Designing a nanobody against the REDY-like protein HapK

The nanobody covers a surface of HapK, a protein from the Terrabacteria group, where helices lie beside beta strands. This surface offers aromatic side chains, exposed backbone groups and several charged residues. All structures and binding outcomes described here come from computation, not from measurement.

Target sequence: MPVVFFLNKLRDGVDPDAYEKWIREVDYPTARALPQIKSYVVAKIDGTLDGKPSPYPYIERVEITDLAEYQAALANGEGMEDFFNQWSSFVGESIAVHGEEIE

Starting nanobody: EVQLVESGGRLVRTGGSLRLSCAASGRDIFINARGWFRQAPGKEREVVAAIILMFGRKWHADFVKGRFTISRDNAKNTVYLQMNSLKPEDTAVYYCAAGSIGTREEDFKYWGQGTQVTVSS

Modelled complex:
């Protein structure tokens, strides 16, 4: 099952509550309307298991149909420029990785 | 650590064309954007164009839209700026840069040495 993970840090000064509101009201509806995305969730990371702050406060898991189709939809889709501008106003650093879930 | 090397800047006439190249070496997993900036004498450095690598999205400043095009060759780890319909106002030192996410100067961590573009009337 093809998946993409985003390990995200917010920009300095961004209110986490504002970002989470944007996720619920904009991010989730936009992502879930794309046929190339089968499932999309964002986890808020409370910390490491030994009680320290996480270097990545938010992790996105995206279950996709196909990597090339997914990338094309993000690169070329209608409204995606505005969506990316909004996302990048909250997220300042990201590591994006893809693979297959082991069953 | 990333190193960036620009090339291709030269003297051209108004209306001419020029392609700038920026080769990158090294690795930083937080680099998701490559961009071109320019600085004319006595002016602040300004973003010209950028590409967000993880999504393949291209962005161009309004003052170059329709004239300049950013592109990439992933195999060579190289980014280009195709500059058409050049004007004397495009005279500047052009810098390539690599950064996290976005098109603002503060989003860019690594910078090339710059390459001079001069557009004559």
């Amino acid at each position: 099952m093809p998946v993409v993970f985003f390990l995200n840090k917010l920009r300095d000064g961004v209110d986490p509550d504002a970002y989470e509101k944007w996720i619920r009201e904009v991010d989730y509806p936009t992502a879930r309307a794309l046929p190339q995305i089968k499932s999309y969730v964002v986890a808020k990371i409370d910390g490491t298991l030994d009680g320290k702050p996480s270097p990545y406060p938010y992790i996105e898991r995206v279950e996709i149909t196909d990597l090339a189709e997914y990338q094309a939809a993000l690169a070329n889709g209608e409204g995606m420029e505005d969506f990316f501008n909004q996302w990048s106003s909250f997220v300042g650093e990201s590591i994006a990785v893809h693979g297959e879930e082991i069953e | 650590e990333v190193q960036l090397v620009e090339s291709g800047g030269r003297l051209v006439r108004t209306g001419g064309s020029l392609r700038l190249s920026c080769a990158a070496s090294g690795r930083d997993i937080f680099i998701n954007a490559r961009g071109w900036f320019r600085q004319a004498p006595g002016k602040e450095r300004e973003v010209v164009a950028a590409i967000i690598l993880m999504f393949g999205r291209k962005w161009h400043a309004d003052f170059v839209k329709g004239r300049f095009t950013i592109s990439r060759d992933n195999a060579k780890n190289t980014v280009y700026l195709q500059m058409n319909s050049l004007k004397p106002e495009d005279t500047a030192v052009y810098y390539c840069a690599a950064g996290s996410i976005g098109t603002r100067e503060e989003d860019f961590k690594y910078w090339g040495q710059g390459t001079q573009v001069t557009v004559s009337s």

Residues are numbered sequentially along each chain, not by an antibody scheme. In the binder's first loop, CDR1, I29 and F30 rest on target I95. In CDR2, I52, M54 and F55 meet a patch formed by target F6, F84 and W87, while R57 hydrogen-bonds to the target backbone. In CDR3, I101 lies between helix and strand, and D107 pairs with target R11. Each candidate is made from, and compared with, the parent sequence, meaning the best design so far.

1. The candidate with F30Q, N32I, I52F and S100H is predicted to bind worse than the starting design. Binder Q30 gains a hydrogen bond to target Y56, but the swaps at 32 and 100 remove hydrogen bonds to the backbone of target S94 and G92. Small polar side chains may suit this exposed backbone better, although no swap is tested alone.

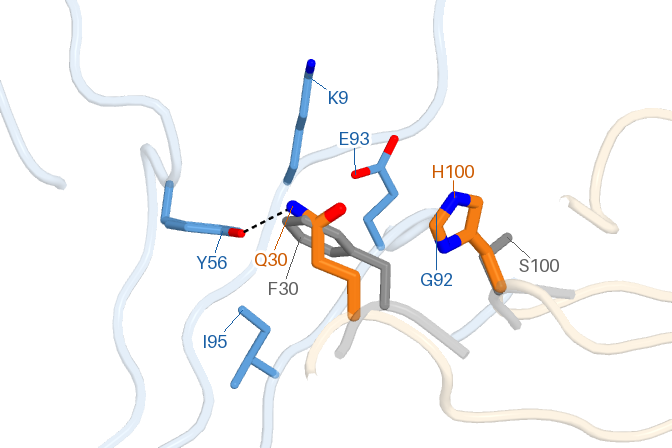
F30Q and S100H near target Y56, G92, E93 and I95, with old side chains gray, new ones orange and target residues blue. These views use one predicted model apiece and draw its polar contacts as dashes; the text goes by what most predictions agree on, which may be fewer bonds.

2. With F30T alone, computed binding goes up, and this candidate becomes the parent sequence. The phenylalanine lies against target Y56 and I95, whereas threonine lies against E93 and I95. The backbone of binder M54 also gains a hydrogen bond to target Q71. A compact, partly polar side chain seems to fit this strand better than a large ring.

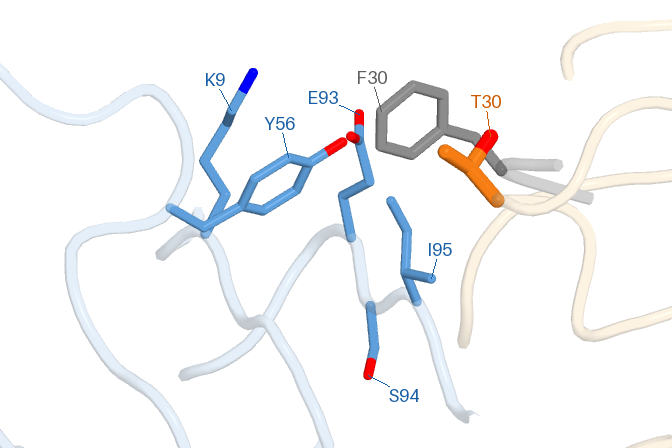
F30T beside target Y56, E93 and I95.

3. I29P, I101V and G102S together raise computed binding, and all are carried forward. Proline keeps the contact with target I95 and may stiffen CDR1. Valine gives up target F84, S88 and a backbone hydrogen bond to R11, but adds G92 to its contacts along the strand. Binder S102 only grazes the target. The contacts do not reveal which swap helps.

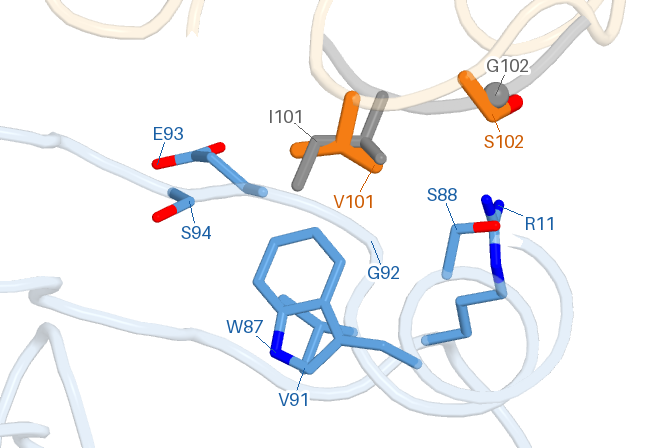
I101V and G102S among target R11, W87, S88, G92, E93 and S94.

4. Combining P29N, F55I, S102A and R104Q sends computed binding down sharply. Binder F55 reaches target F6, L74, F84 and W87, while isoleucine retains only L74 and F84 and loses a backbone hydrogen bond with A75. Binder Q104 also drops the contact with target R11. Removing a ring from the aromatic patch is a likely cause, though it is not isolated.

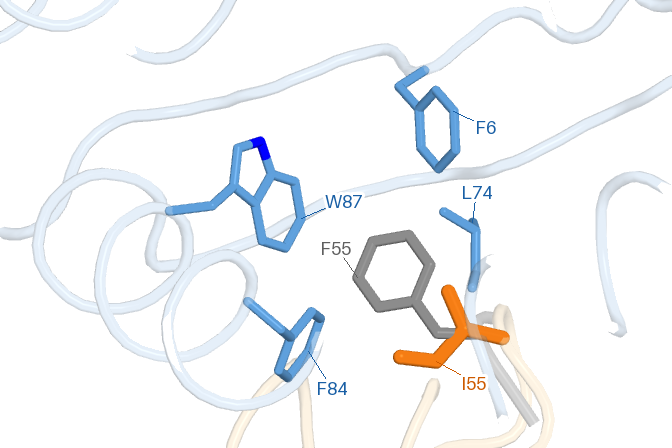
F55I with target F6, L74, F84 and W87.

5. A candidate carrying I52T, V101Q, S102Y and R104Q is predicted to bind worse. Binder T52 no longer reaches target F84, and Q101 leaves target W87. New hydrogen bonds form, from binder Q101 to the target V91 backbone and from binder Y102 to target N85, but they apparently do not repay the lost hydrophobic contact.

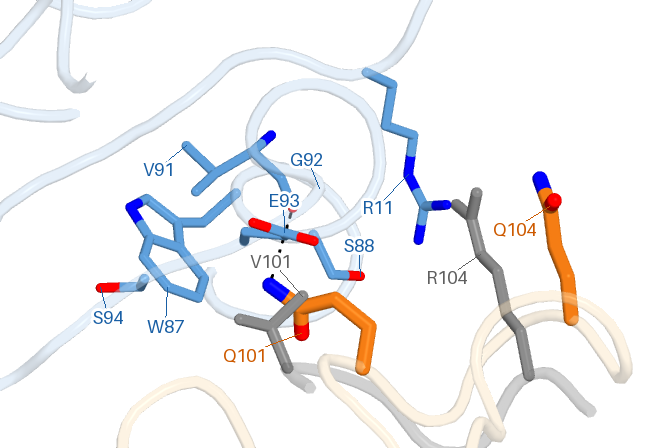
V101Q and R104Q near target R11, W87, S88, V91 and G92.

6. Computed binding goes down with T30F, M54I and E106D. The restored phenylalanine spreads over target K9, Y56 and E93 through I95, binder I54 loses target W87, and position 106 makes no lasting contact either way. Candidate 2 suggests that the ring is a liability, however much surface it touches.

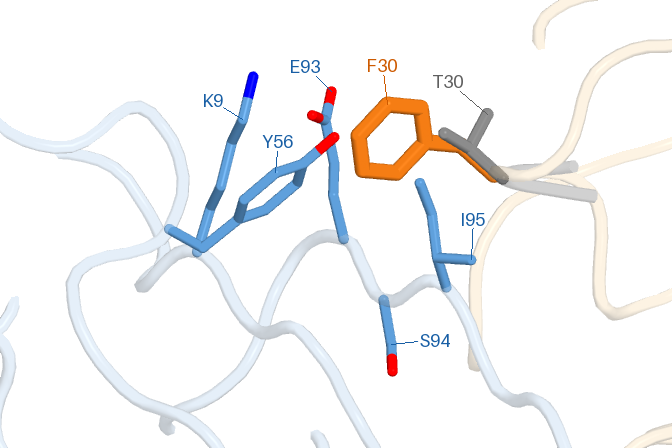
T30F against target K9, Y56, E93, S94 and I95.

7. P29V, T30Y, N32Y and M54L give a candidate that is predicted to bind far worse. Binder V29 loses target I95, and L54 loses target W87. Tyrosine at binder position 32 trades the hydrogen bond to the target S94 backbone for one to that of A96. The added bulk may disturb how CDR1 sits along the strand.

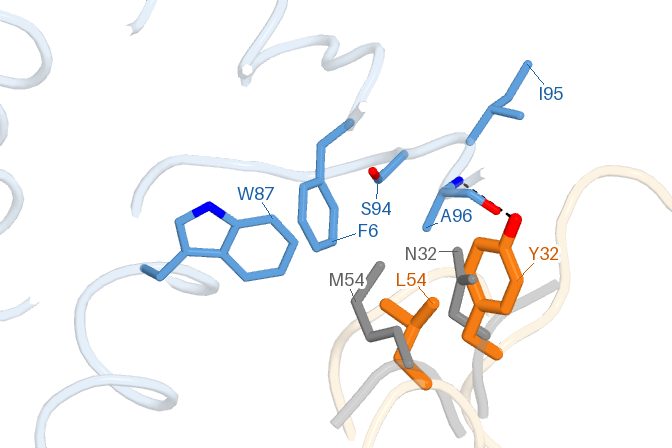
M54L and N32Y with target F6, W87, S94, I95 and A96.

8. The single swap G56N leaves computed binding about the same, so the parent sequence stands. Like the glycine, the asparagine only brushes target A75. Nearby, the binder M54 backbone gains a hydrogen bond to target Q71, while binder R57 loses contact with target M80.

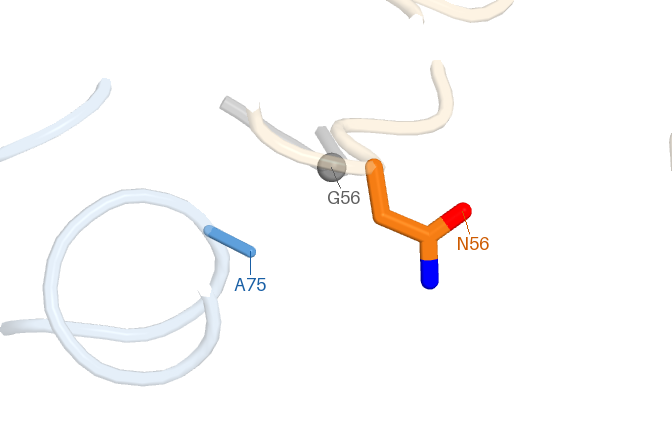
G56N next to target A75.

9. With T30F, L53F, M54I and K109L, computed binding falls steeply. Binder positions 30 and 54 change their contacts as in candidate 6, and F53 finds no stable partner. Leucine at 109 removes a salt bridge that the parent's lysine makes with target E93, which may help explain the larger loss here.

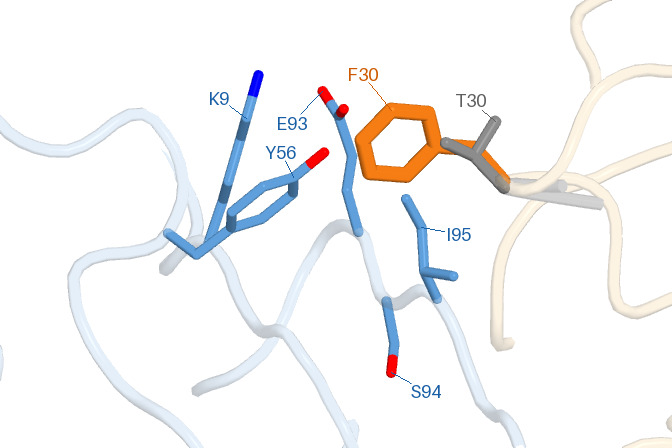
T30F alongside target K9, Y56, E93, S94 and I95.

10. M54I by itself is predicted to bind about as well as the parent sequence, and it is not kept. Methionine touches target F6, W87 and A96, whereas isoleucine here touches only W87. Binder F55 meanwhile exchanges target F6 for F83. This tolerance suggests that the losses in candidates 6 and 9 depend on their other swaps.

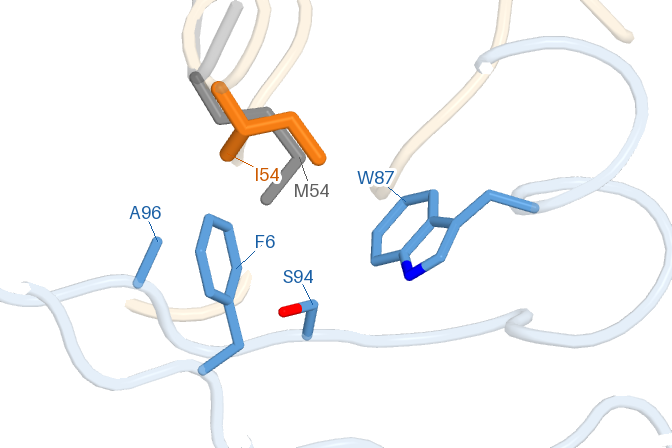
M54I near target F6, W87 and A96.

11. The set I52L, W59D, D107W and K109R is predicted to bind much worse. The salt bridges from binder D107 to target R11 and from binder K109 to target E93 both disappear, even though arginine preserves the positive charge. Binder D59 brings a negative charge near target E81, and L52 scarcely reaches target F84. Poorer charge pairing probably accounts for much of the drop.

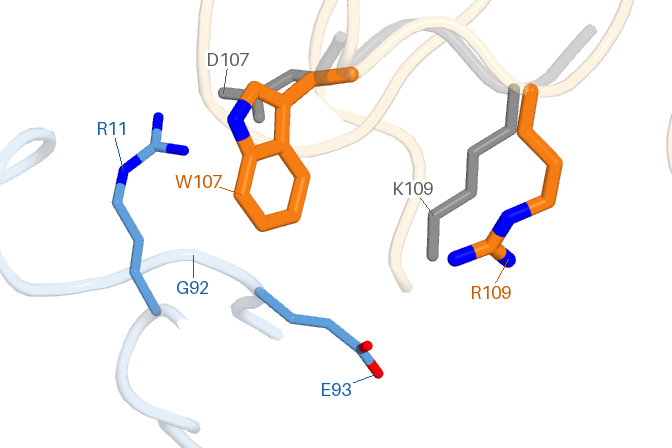
D107W and K109R with target R11, G92 and E93.

12. Computed binding goes up with A33V, L53S, G56N and T103V, which all enter the parent sequence. Binder N56 now hydrogen-bonds to the backbone of target Q71 and rests against Q71 and A75, while F55 loses target F6. The other swapped residues make no lasting target contact. Since G56N alone changes little, they may act indirectly, perhaps by positioning the loop so that the asparagine can engage.

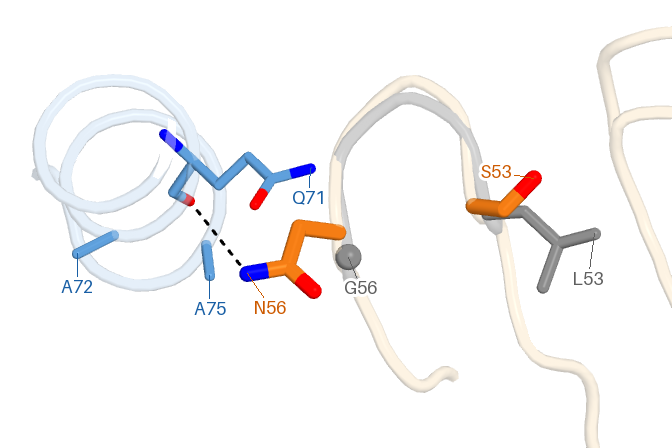
G56N and L53S beside target Q71, A72 and A75.

13. T30M, N56G and R57D lower computed binding greatly. Binder R57 hydrogen-bonds to the backbone of target L74 and A75 and forms a salt bridge with E81, and the short, negative aspartate does neither. Glycine gives up the bond to target Q71, while methionine adds contact with target Y56. Losing the polar hold on the helices is the likeliest explanation.

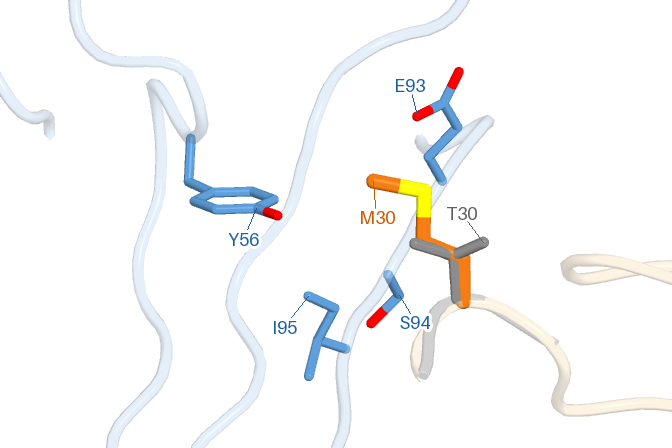
T30M near target Y56, E93 and I95.

14. The candidate bearing T30I, I52Y and R104K is predicted to bind worse. Binder positions 30 and 52 keep their partners, but K104 loses target R11. Elsewhere, binder F55 parts from target W87 and binder N56 from target Q71, so the larger tyrosine may be displacing its CDR2 neighbours.

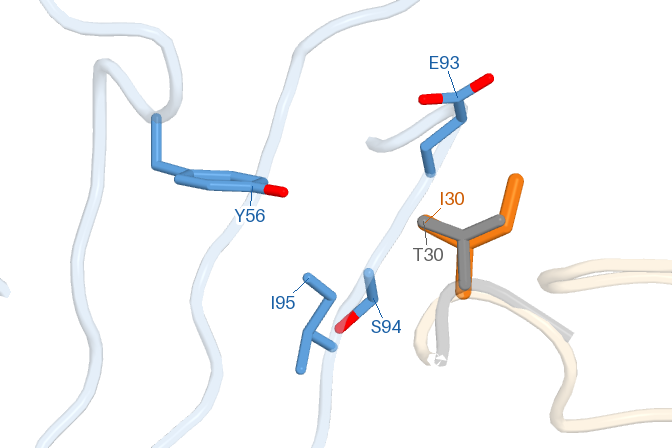
T30I with target Y56, E93 and I95.

15. After S100L, computed binding is essentially unchanged, and serine stays. Leucine cannot make the side-chain hydrogen bond to the target G92 backbone, and the salt bridge from binder K109 to target E93 also goes. Neither seems essential in this parent sequence, which cautions against blaming earlier losses on those bonds alone.

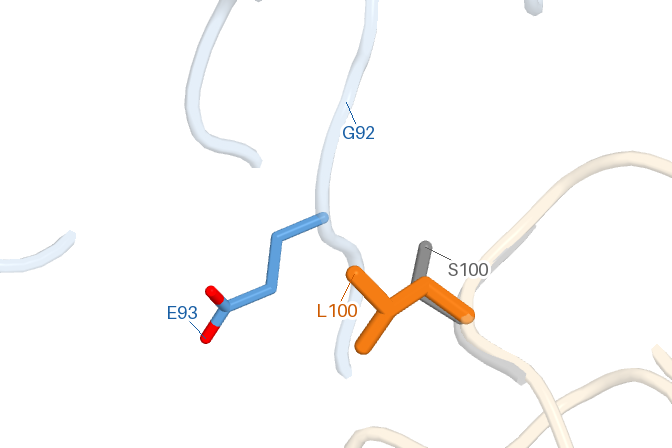
S100L beside target G92 and E93.

16. Swapping in R57L, V101L and R104S brings computed binding down. Binder L57 touches target A75 and F84 but lacks the arginine's hydrogen bonds and salt bridge, and neighbouring N56 lets go of target Q71. Binder L101 keeps the valine's contacts, while S104 loses target R11. As in candidate 13, the missing R57 is a plausible cause.

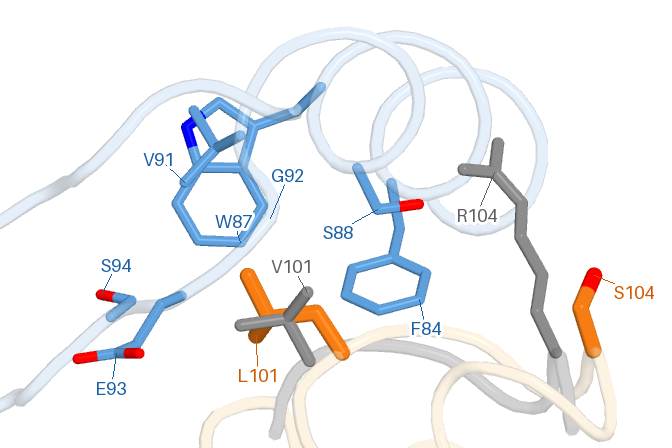
V101L and R104S among target W87, V91, G92, E93 and S94.

17. With I52V, N56R, R57K and S102N, the nanobody is predicted to bind worse. Binder K57 still bonds to the backbone of target A75 but loses L74 and E81, and binder R56 only skims target Q71. Binder M54 and F55 also shed aromatic contacts. New hydrogen bonds from binder N102 to target N85 and S88 evidently do not compensate, and positive charge alone may not be enough at 57.

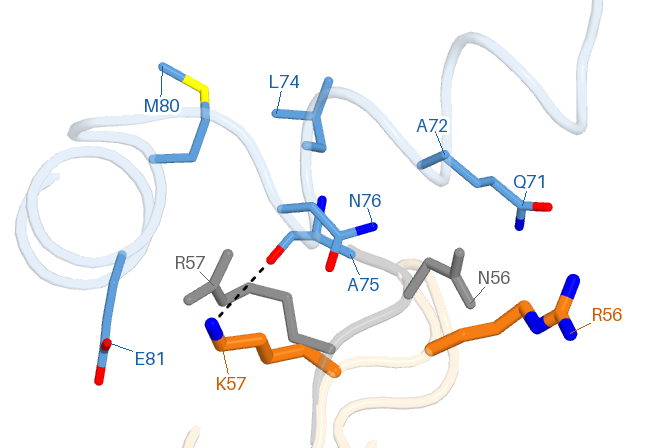
R57K and N56R near target Q71, L74, A75 and E81.

18. P29V, T30F and N56G lower computed binding, leaving the parent sequence in place. Valine keeps target I95, and phenylalanine again extends to target K9 and Y56. Glycine loses the asparagine's hydrogen bond to target Q71, although the binder S53 backbone gains one. The result fits the earlier preference for threonine at 30 without isolating it.

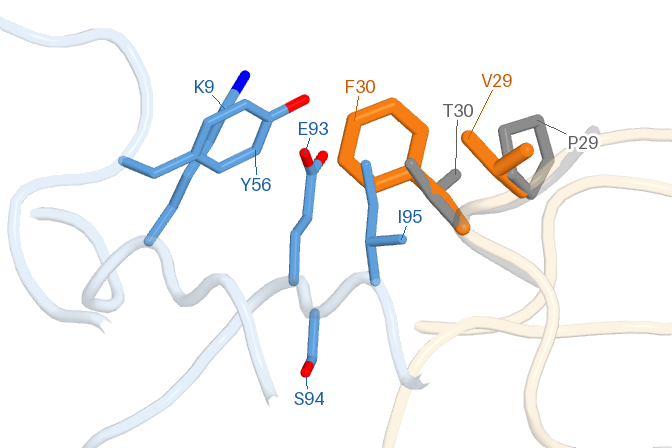
T30F and P29V with target K9, Y56, E93 and I95.

The best design overall is candidate 12, which carries I29P, F30T, A33V, L53S, G56N, I101V, G102S and T103V. It is predicted to bind far better than the starting nanobody, and its interface is modelled with confidence.

Final nanobody: EVQLVESGGRLVRTGGSLRLSCAASGRDPTINVRGWFRQAPGKEREVVAAIISMFNRKWHADFVKGRFTISRDNAKNTVYLQMNSLKPEDTAVYYCAAGSVSVREEDFKYWGQGTQVTVSS

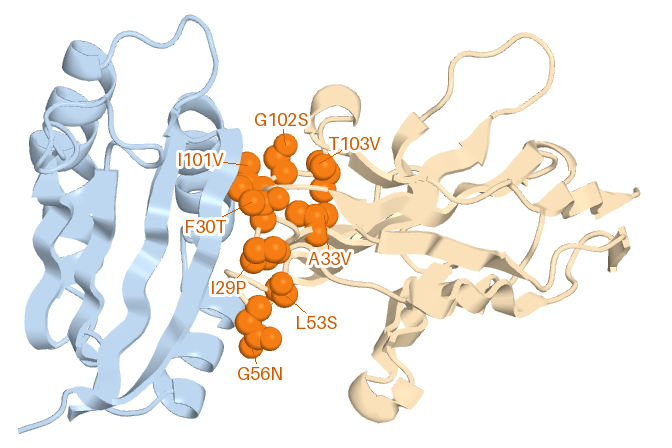
The whole final complex, with the target pale blue, the binder pale orange and side chains that differ from the start as orange spheres.

Against HapK, the predictions favor a hydrophobic centre with polar anchors around it. Binder I52, M54, F55 and V101 cover the patch formed by target F6, F84 and W87, with a ring favored at 55 and aliphatic side chains at the others. Isoleucine is tolerated at 54. Beside them, binder N56 and R57 bond to the target's helical backbone, and R57 also pairs with target E81, although N56 accompanies a gain only alongside other swaps.

Along the target strand, the predictions favor compact binder residues: proline at 29, asparagine at 32 and, on the most direct evidence, threonine at 30. Binder D107 and K109 complement target R11 and E93, though the K109 bridge appears dispensable and position 100 accepts leucine. The changes to avoid, mostly inferred from grouped swaps, are bulky rings in CDR1, polar replacements in the hydrophobic centre, loss of binder F55 or R57, and negative charge near target E81.